A nanobody against a BspA-like surface antigen of Brachyspira pilosicoli

The starting design is a 118-residue nanobody that meets the Brachyspira pilosicoli BspA-like protein with all three CDR loops and part of its framework. The structures and outcomes described here all come from computation, and real binding may differ.

Target sequence, possibly a single domain of the protein: MPKNLKTIESAAFDKLKMEKLIFPDGLETIEGFAFSVCNMKTVVIPDSVTSIGEQAFESCKNLIELKLPNNIKTLETRVFSSCYALKSITIPASVIEIKEFAFYYSTGLESIIFLSTTPPTIGQSDFSGTVLKTIYVPKGSKEQYEKLKSQAGIPDSIEIIEQQQN

Starting design: EVQLQESGGGLVQAGGSLRLSCAASGSVSSDYEMGWYRQAPGKQREVVAVINPGDNPGYVDSVKGRFTISRDNAKNTVYLQMNSLKPEDTAVYYCNVYDPDEGSIREWGKGTLVTVSS

Numbering is sequential along each chain and follows no antibody scheme. The binder's V47, V50, N52 and P53 lie against an aromatic patch on the target formed by F101, Y104 and Y105, and its E33 makes a salt bridge with target R78. In CDR3, Y98 hydrogen-bonds to target E58 and D101 pairs with target K61, while framework residues D61 and K64 reach target Q124. Each candidate carries one or more substitutions in the binder and is compared with the parent sequence, the best design up to that point.

Is complex formation with the target favoured or disfavoured by N56->I?

Prediction: Favoured. This CDR2 position keeps its backbone hydrogen bond to target Y104, but where asparagine rests on target G129, isoleucine packs against Y105 and S128. Binder D61 also settles against target Q124. A branched hydrocarbon probably suits the tyrosine ring better than a polar amide does. This candidate becomes the parent sequence.

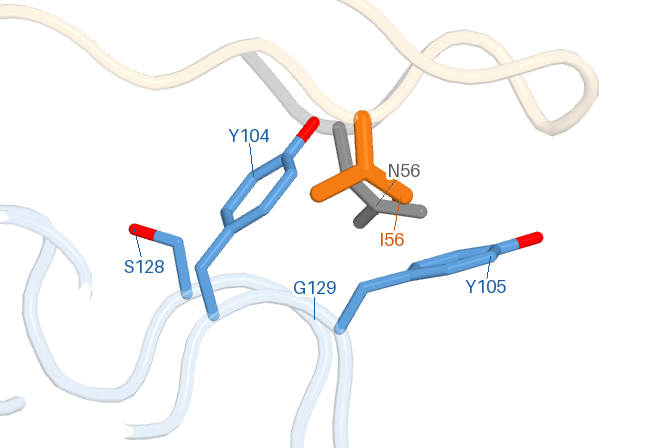
N56->I near target Y104, Y105, S128 and G129, with the old side chain gray, the new one orange and target residues blue. Here and below, any dashes link polar atoms that lie close in one sampled model; the discussion ignores those that don't recur across predictions.

Should the candidate with G54->A, G58->A and S104->R be considered a downgrade from the parent sequence?

Prediction: No, essentially a lateral move. In CDR2, A58 packs on target F101 and Y104, which glycine only grazes, while A54 stays at the fringe of target Y105. In CDR3, serine's hydrogen bond to target D14 is lost and arginine finds no stable partner. The gain and loss may cancel, and the parent sequence stays.

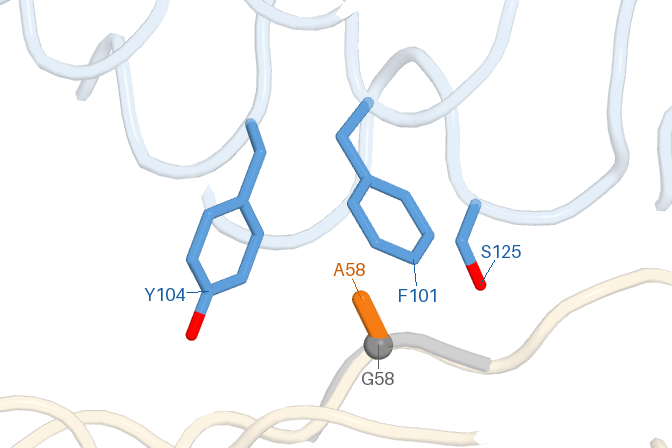
G58->A beside target F101, Y104 and S125.

Do I56->E, P57->A and I105->S together impair binding?

Prediction: Yes, binding is impaired. E56 keeps the backbone bond to target Y104 and adds a hydrogen bond to the backbone of target G129, but no longer packs on Y105. Binder position 57 remains peripheral, and 105 has no lasting contact either way. Trading hydrophobic packing for a charge may be the cost, though losing proline could also loosen CDR2. The substitutions are dropped.

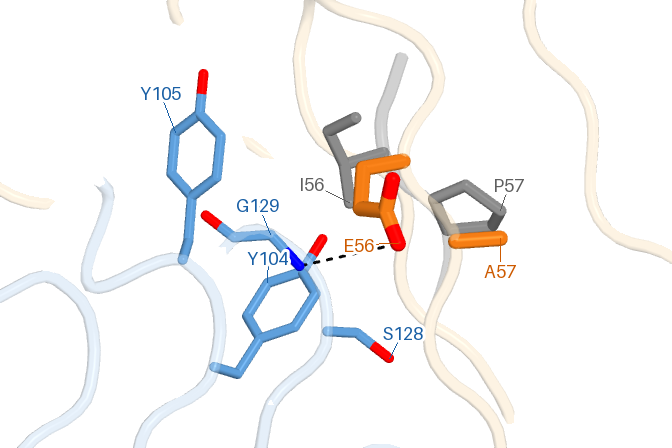
I56->E and P57->A with target Y104, Y105, S128 and G129.

If I introduce G58->A, D99->N and S104->R, does binding go down?

Prediction: No, it goes up. A58 again packs on target F101 and Y104, and this time R104 lies against target F33 and forms a salt bridge with D14. The binder also gains hydrogen bonds from K64 to the target's Q124 backbone and from Y98 to target Q55, and its P100 packs on target E58.

N99 makes no steady contact itself. The earlier candidate with A58 and R104 retained D99, so removing that charge may help CDR3 settle, but it also carried A54, which clouds the comparison. All three substitutions enter the parent sequence.

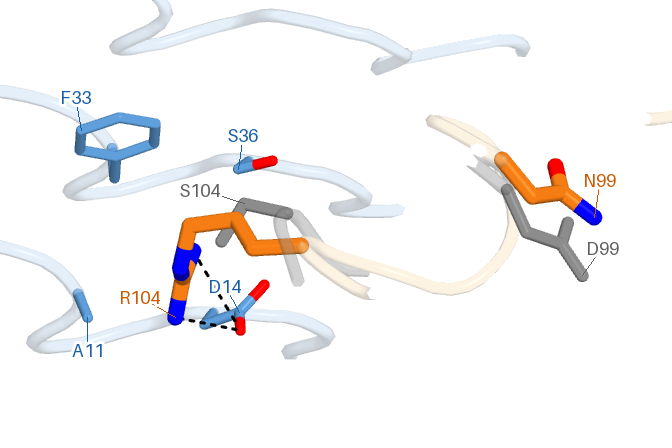
S104->R and D99->N with target A11, D14, F33 and S36.

Would E33->V hurt the binder's grip on the target?

Prediction: Yes, it would weaken binding greatly. The CDR1 glutamate pairs with target R78, and valine has neither the charge nor the reach to do so. No reliable complex emerges after this lone substitution, suggesting that the salt bridge is an anchor. E33 stays.

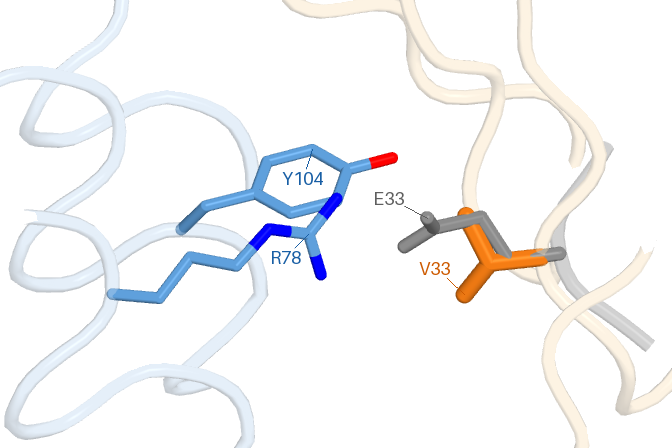
E33->V near target R78 and Y104, with the variant laid onto the parent's pose.

How would you describe the impact of G54->V, Y59->F and G103->R on binding?

Prediction: Negligible, most likely. V54 packs on target Y105, but binder N52 loses its packing on target Y104. F59 preserves the hydrogen bond to target S125, which uses the binder's backbone and needs no hydroxyl. In CDR3, G103 skims target K15 and V37, whereas arginine holds on to nothing. The parent sequence is unchanged.

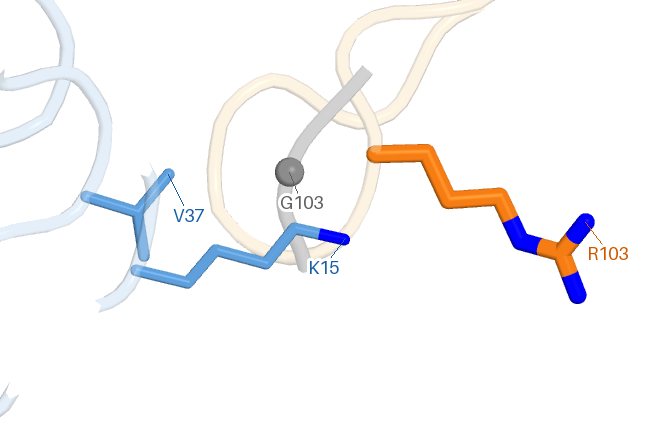
G103->R with target K15 and V37.

Does V50->Y favour or disfavour complex formation?

Prediction: It strongly disfavours it. Valine at this CDR2 position fits against target F101 and Y104, while the tyrosine candidate cannot be placed with confidence. Another large ring probably has no room between the partners, and valine is retained.

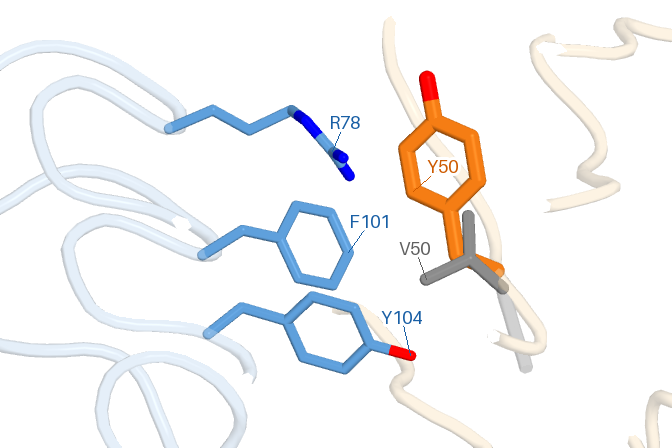
V50->Y among target R78, F101 and Y104.

Is the candidate with P57->Y and Y98->P a downgrade?

Prediction: Yes, a large one. Binder P57 only brushes target Y104 and S128, but Y98 hydrogen-bonds to target Q55 and E58 and packs on the latter. Proline cannot supply those side-chain bonds and may distort the base of CDR3. That is the likelier reason the pose becomes uncertain, although P57->Y could contribute. Neither is kept.

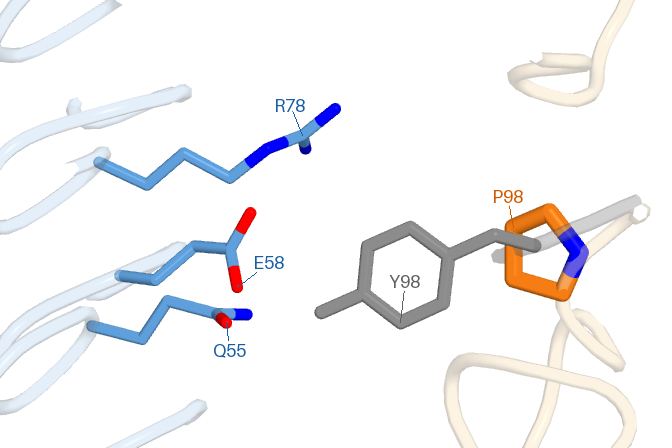
Y98->P near target Q55, E58 and R78, with the variant superimposed on the parent's pose.

Does combining I51->F with Y59->L impair binding?

Prediction: Yes, severely. In the parent's CDR2, I51 hardly reaches target Y104 and Y59 bonds to target S125 through its backbone. These contacts do not explain why no convincing complex forms. A bulkier residue at 51 or the loss of the ring at 59 might disturb the binder's own structure. Both are discarded.

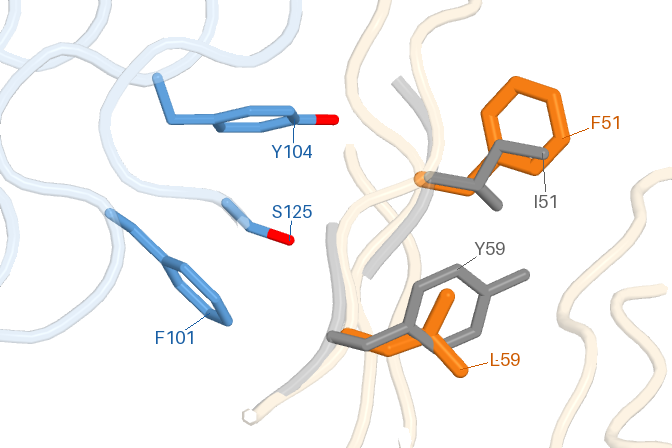
Y59->L and I51->F with target F101, Y104 and S125, the variant overlaid on the parent's pose.

Does binding go down if I make Y32->D and R106->E?

Prediction: Yes, it drops. Binder R106 sits near the like charge of target R78, so a reversal looks attractive, yet E106 forms no salt bridge. Position 32 in CDR1 has no regular partner before or after. Meanwhile, binder Y98 exchanges its hydrogen bonds to target Q55 and E58 for one to S59, and K64 loses its bond to target Q124. The added negative charge may shift the binder, and the parent sequence stands.

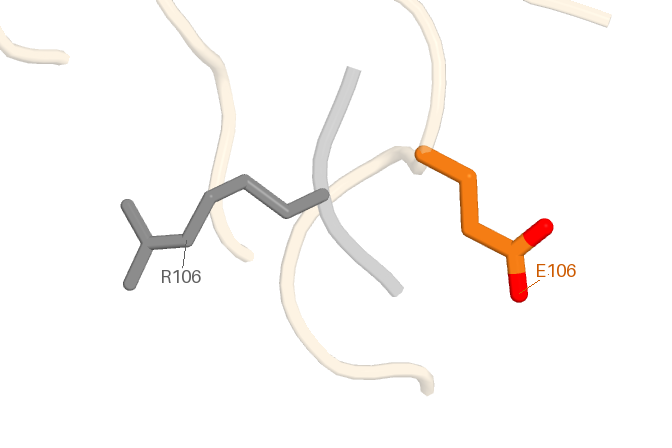
R106->E with the old binder laid onto the new pose and no target residue close enough to draw.

Would A58->V loosen the binder's hold?

Prediction: Yes, drastically. Alanine's methyl group packs against target F101 and Y104, and with valine there is no dependable pose. The space appears to accept a methyl but not a branched side chain, so A58 remains.

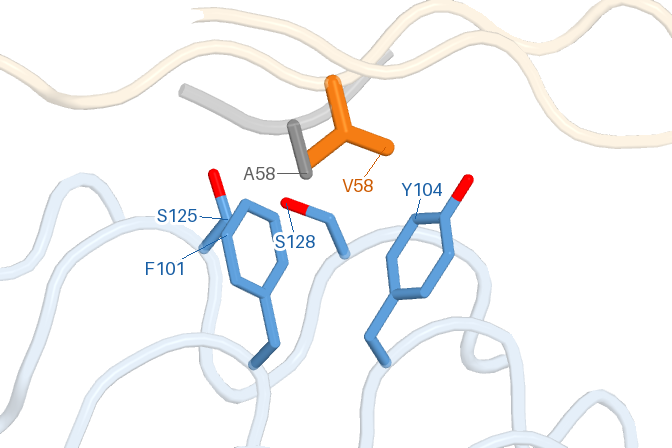
A58->V beside target F101, Y104, S125 and S128.

What is the impact of V50->I, N52->V and R104->L on binding?

Prediction: Very negative, most likely. The parent's V50 and N52 sit on the target's aromatic patch, with N52 also making a backbone hydrogen bond to target Y104, and its R104 engages target D14 and F33. The candidate has no well-defined binding position. Crowding in CDR2 and loss of the salt bridge are both plausible and cannot be separated. None is carried forward.

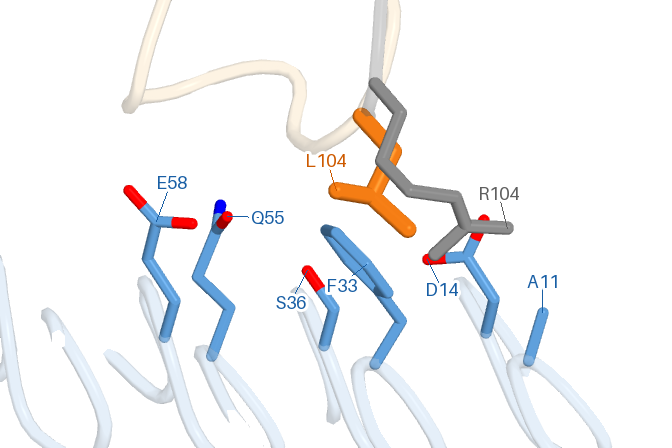
R104->L with target A11, D14, F33, S36, Q55 and E58.

Is complex formation favoured or disfavoured by D55->G, I56->N and R104->S?

Prediction: Heavily disfavoured. The two reversions remove the side chains that pack on target Y105 and pair with target D14, and the complex can no longer be modelled reliably. The starting design docks with N56 and S104, however, so their return may not be the whole explanation. Binder D55 has no firm target contact but could help shape CDR2. The parent sequence is retained.

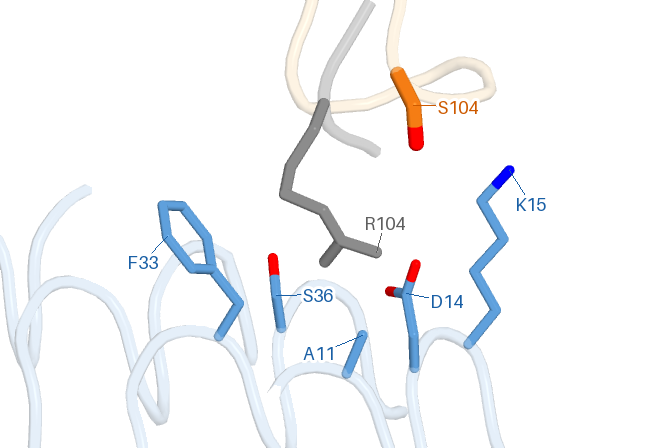
R104->S near target A11, D14, K15, F33 and S36, with the variant placed on the parent's pose.

Should the candidate with I56->F, A58->G and R104->G count as a downgrade?

Prediction: Yes, a steep one. F56 still packs on target Y105, but G58 only grazes target F101 and Y104, and G104 gives up target D14 and F33. Binder K64 and Y98 lose their hydrogen bonds to target Q124 and Q55, and P100 leaves target E58. A new salt bridge from binder R106 to target E58 apparently cannot compensate. The candidate is set aside.

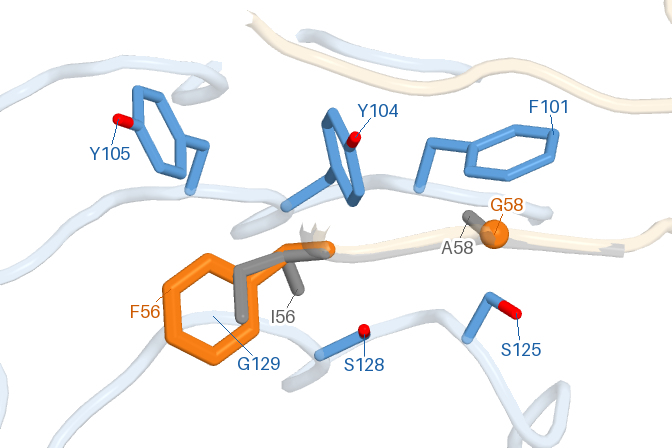
I56->F and A58->G with target F101, Y104, Y105, S125, S128 and G129.

Does P100->L impair binding?

Prediction: No, binding is left intact. This CDR3 proline packs on target E58, while leucine lightly touches target S59, K61, S82 and Y105. The position seems tolerant, but with no gain the parent sequence keeps proline.

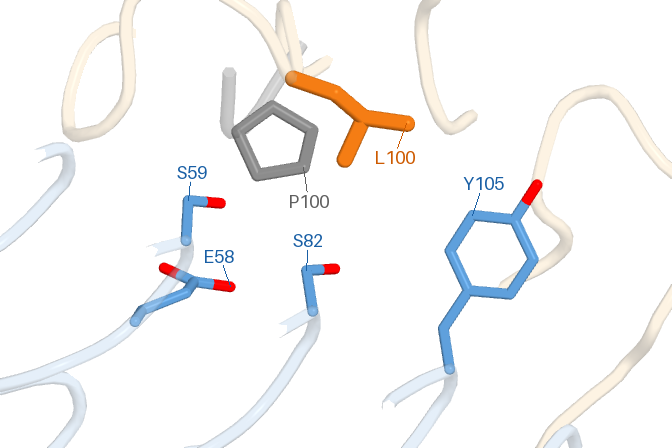
P100->L with target E58, S59, S82 and Y105.

If I introduce P53->G and G54->A, does binding go down?

Prediction: No, it goes up. A54 packs on target Y105 and binder I56 gains packing on target Y104, although P100 no longer rests on target E58. Position 53 has no steady contact in either the parent or the candidate. Earlier candidates with alanine or valine at 54 kept P53 and showed no gain, so glycine may let CDR2 fit closer to the tyrosines, though those candidates had other changes too. Both substitutions are kept.

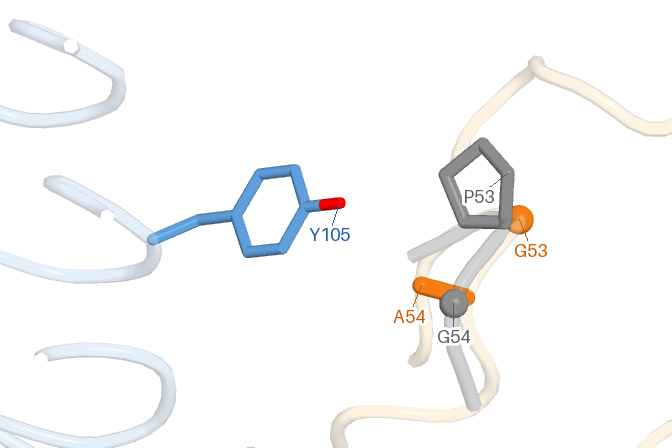
G54->A and P53->G beside target Y105.

This last candidate is the best overall, carrying P53->G, G54->A, N56->I, G58->A, D99->N and S104->R. It is predicted to bind far better than the starting design, and its interface is modelled with confidence.

Final design: EVQLQESGGGLVQAGGSLRLSCAASGSVSSDYEMGWYRQAPGKQREVVAVINGADIPAYVDSVKGRFTISRDNAKNTVYLQMNSLKPEDTAVYYCNVYNPDEGRIREWGKGTLVTVSS

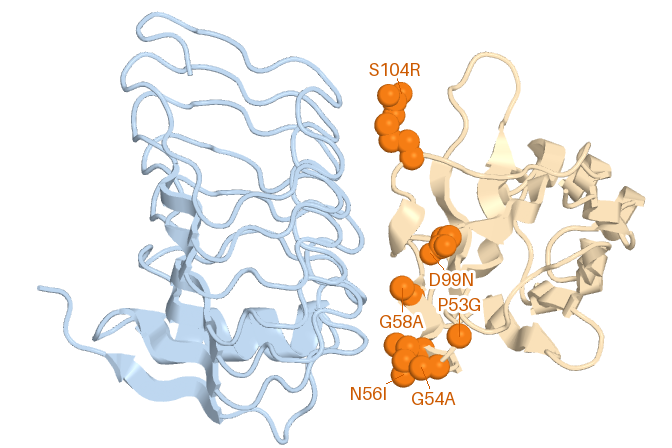
The whole final complex, with the target pale blue, the binder pale orange and side chains that differ from the start shown as orange spheres.

The predictions favour a close, mostly hydrophobic fit against target F101, Y104 and Y105. On the binder, that means valine at 47 and 50, isoleucine at 56 and alanine at 58, with alanine at 54 accompanied by glycine at 53. Backbone hydrogen bonds from binder 52 and 56 to target Y104, and from 59 to target S125, complete this core.

Around it, the favoured design places E33 against target R78, Y98 against Q55 and E58, D101 against K61, E102 against K15, and D61 and K64 against Q124. Binder R104, which arrives together with neutral N99, packs on target F33, though its salt bridge to D14 is absent from the final model.

The predictions argue most clearly against tyrosine at binder position 50, valine at 58 and loss of the acid at 33. With less certainty, because other substitutions came along, they also discourage glutamate at 56 or 106, proline at 98 and giving up the arginine at 104.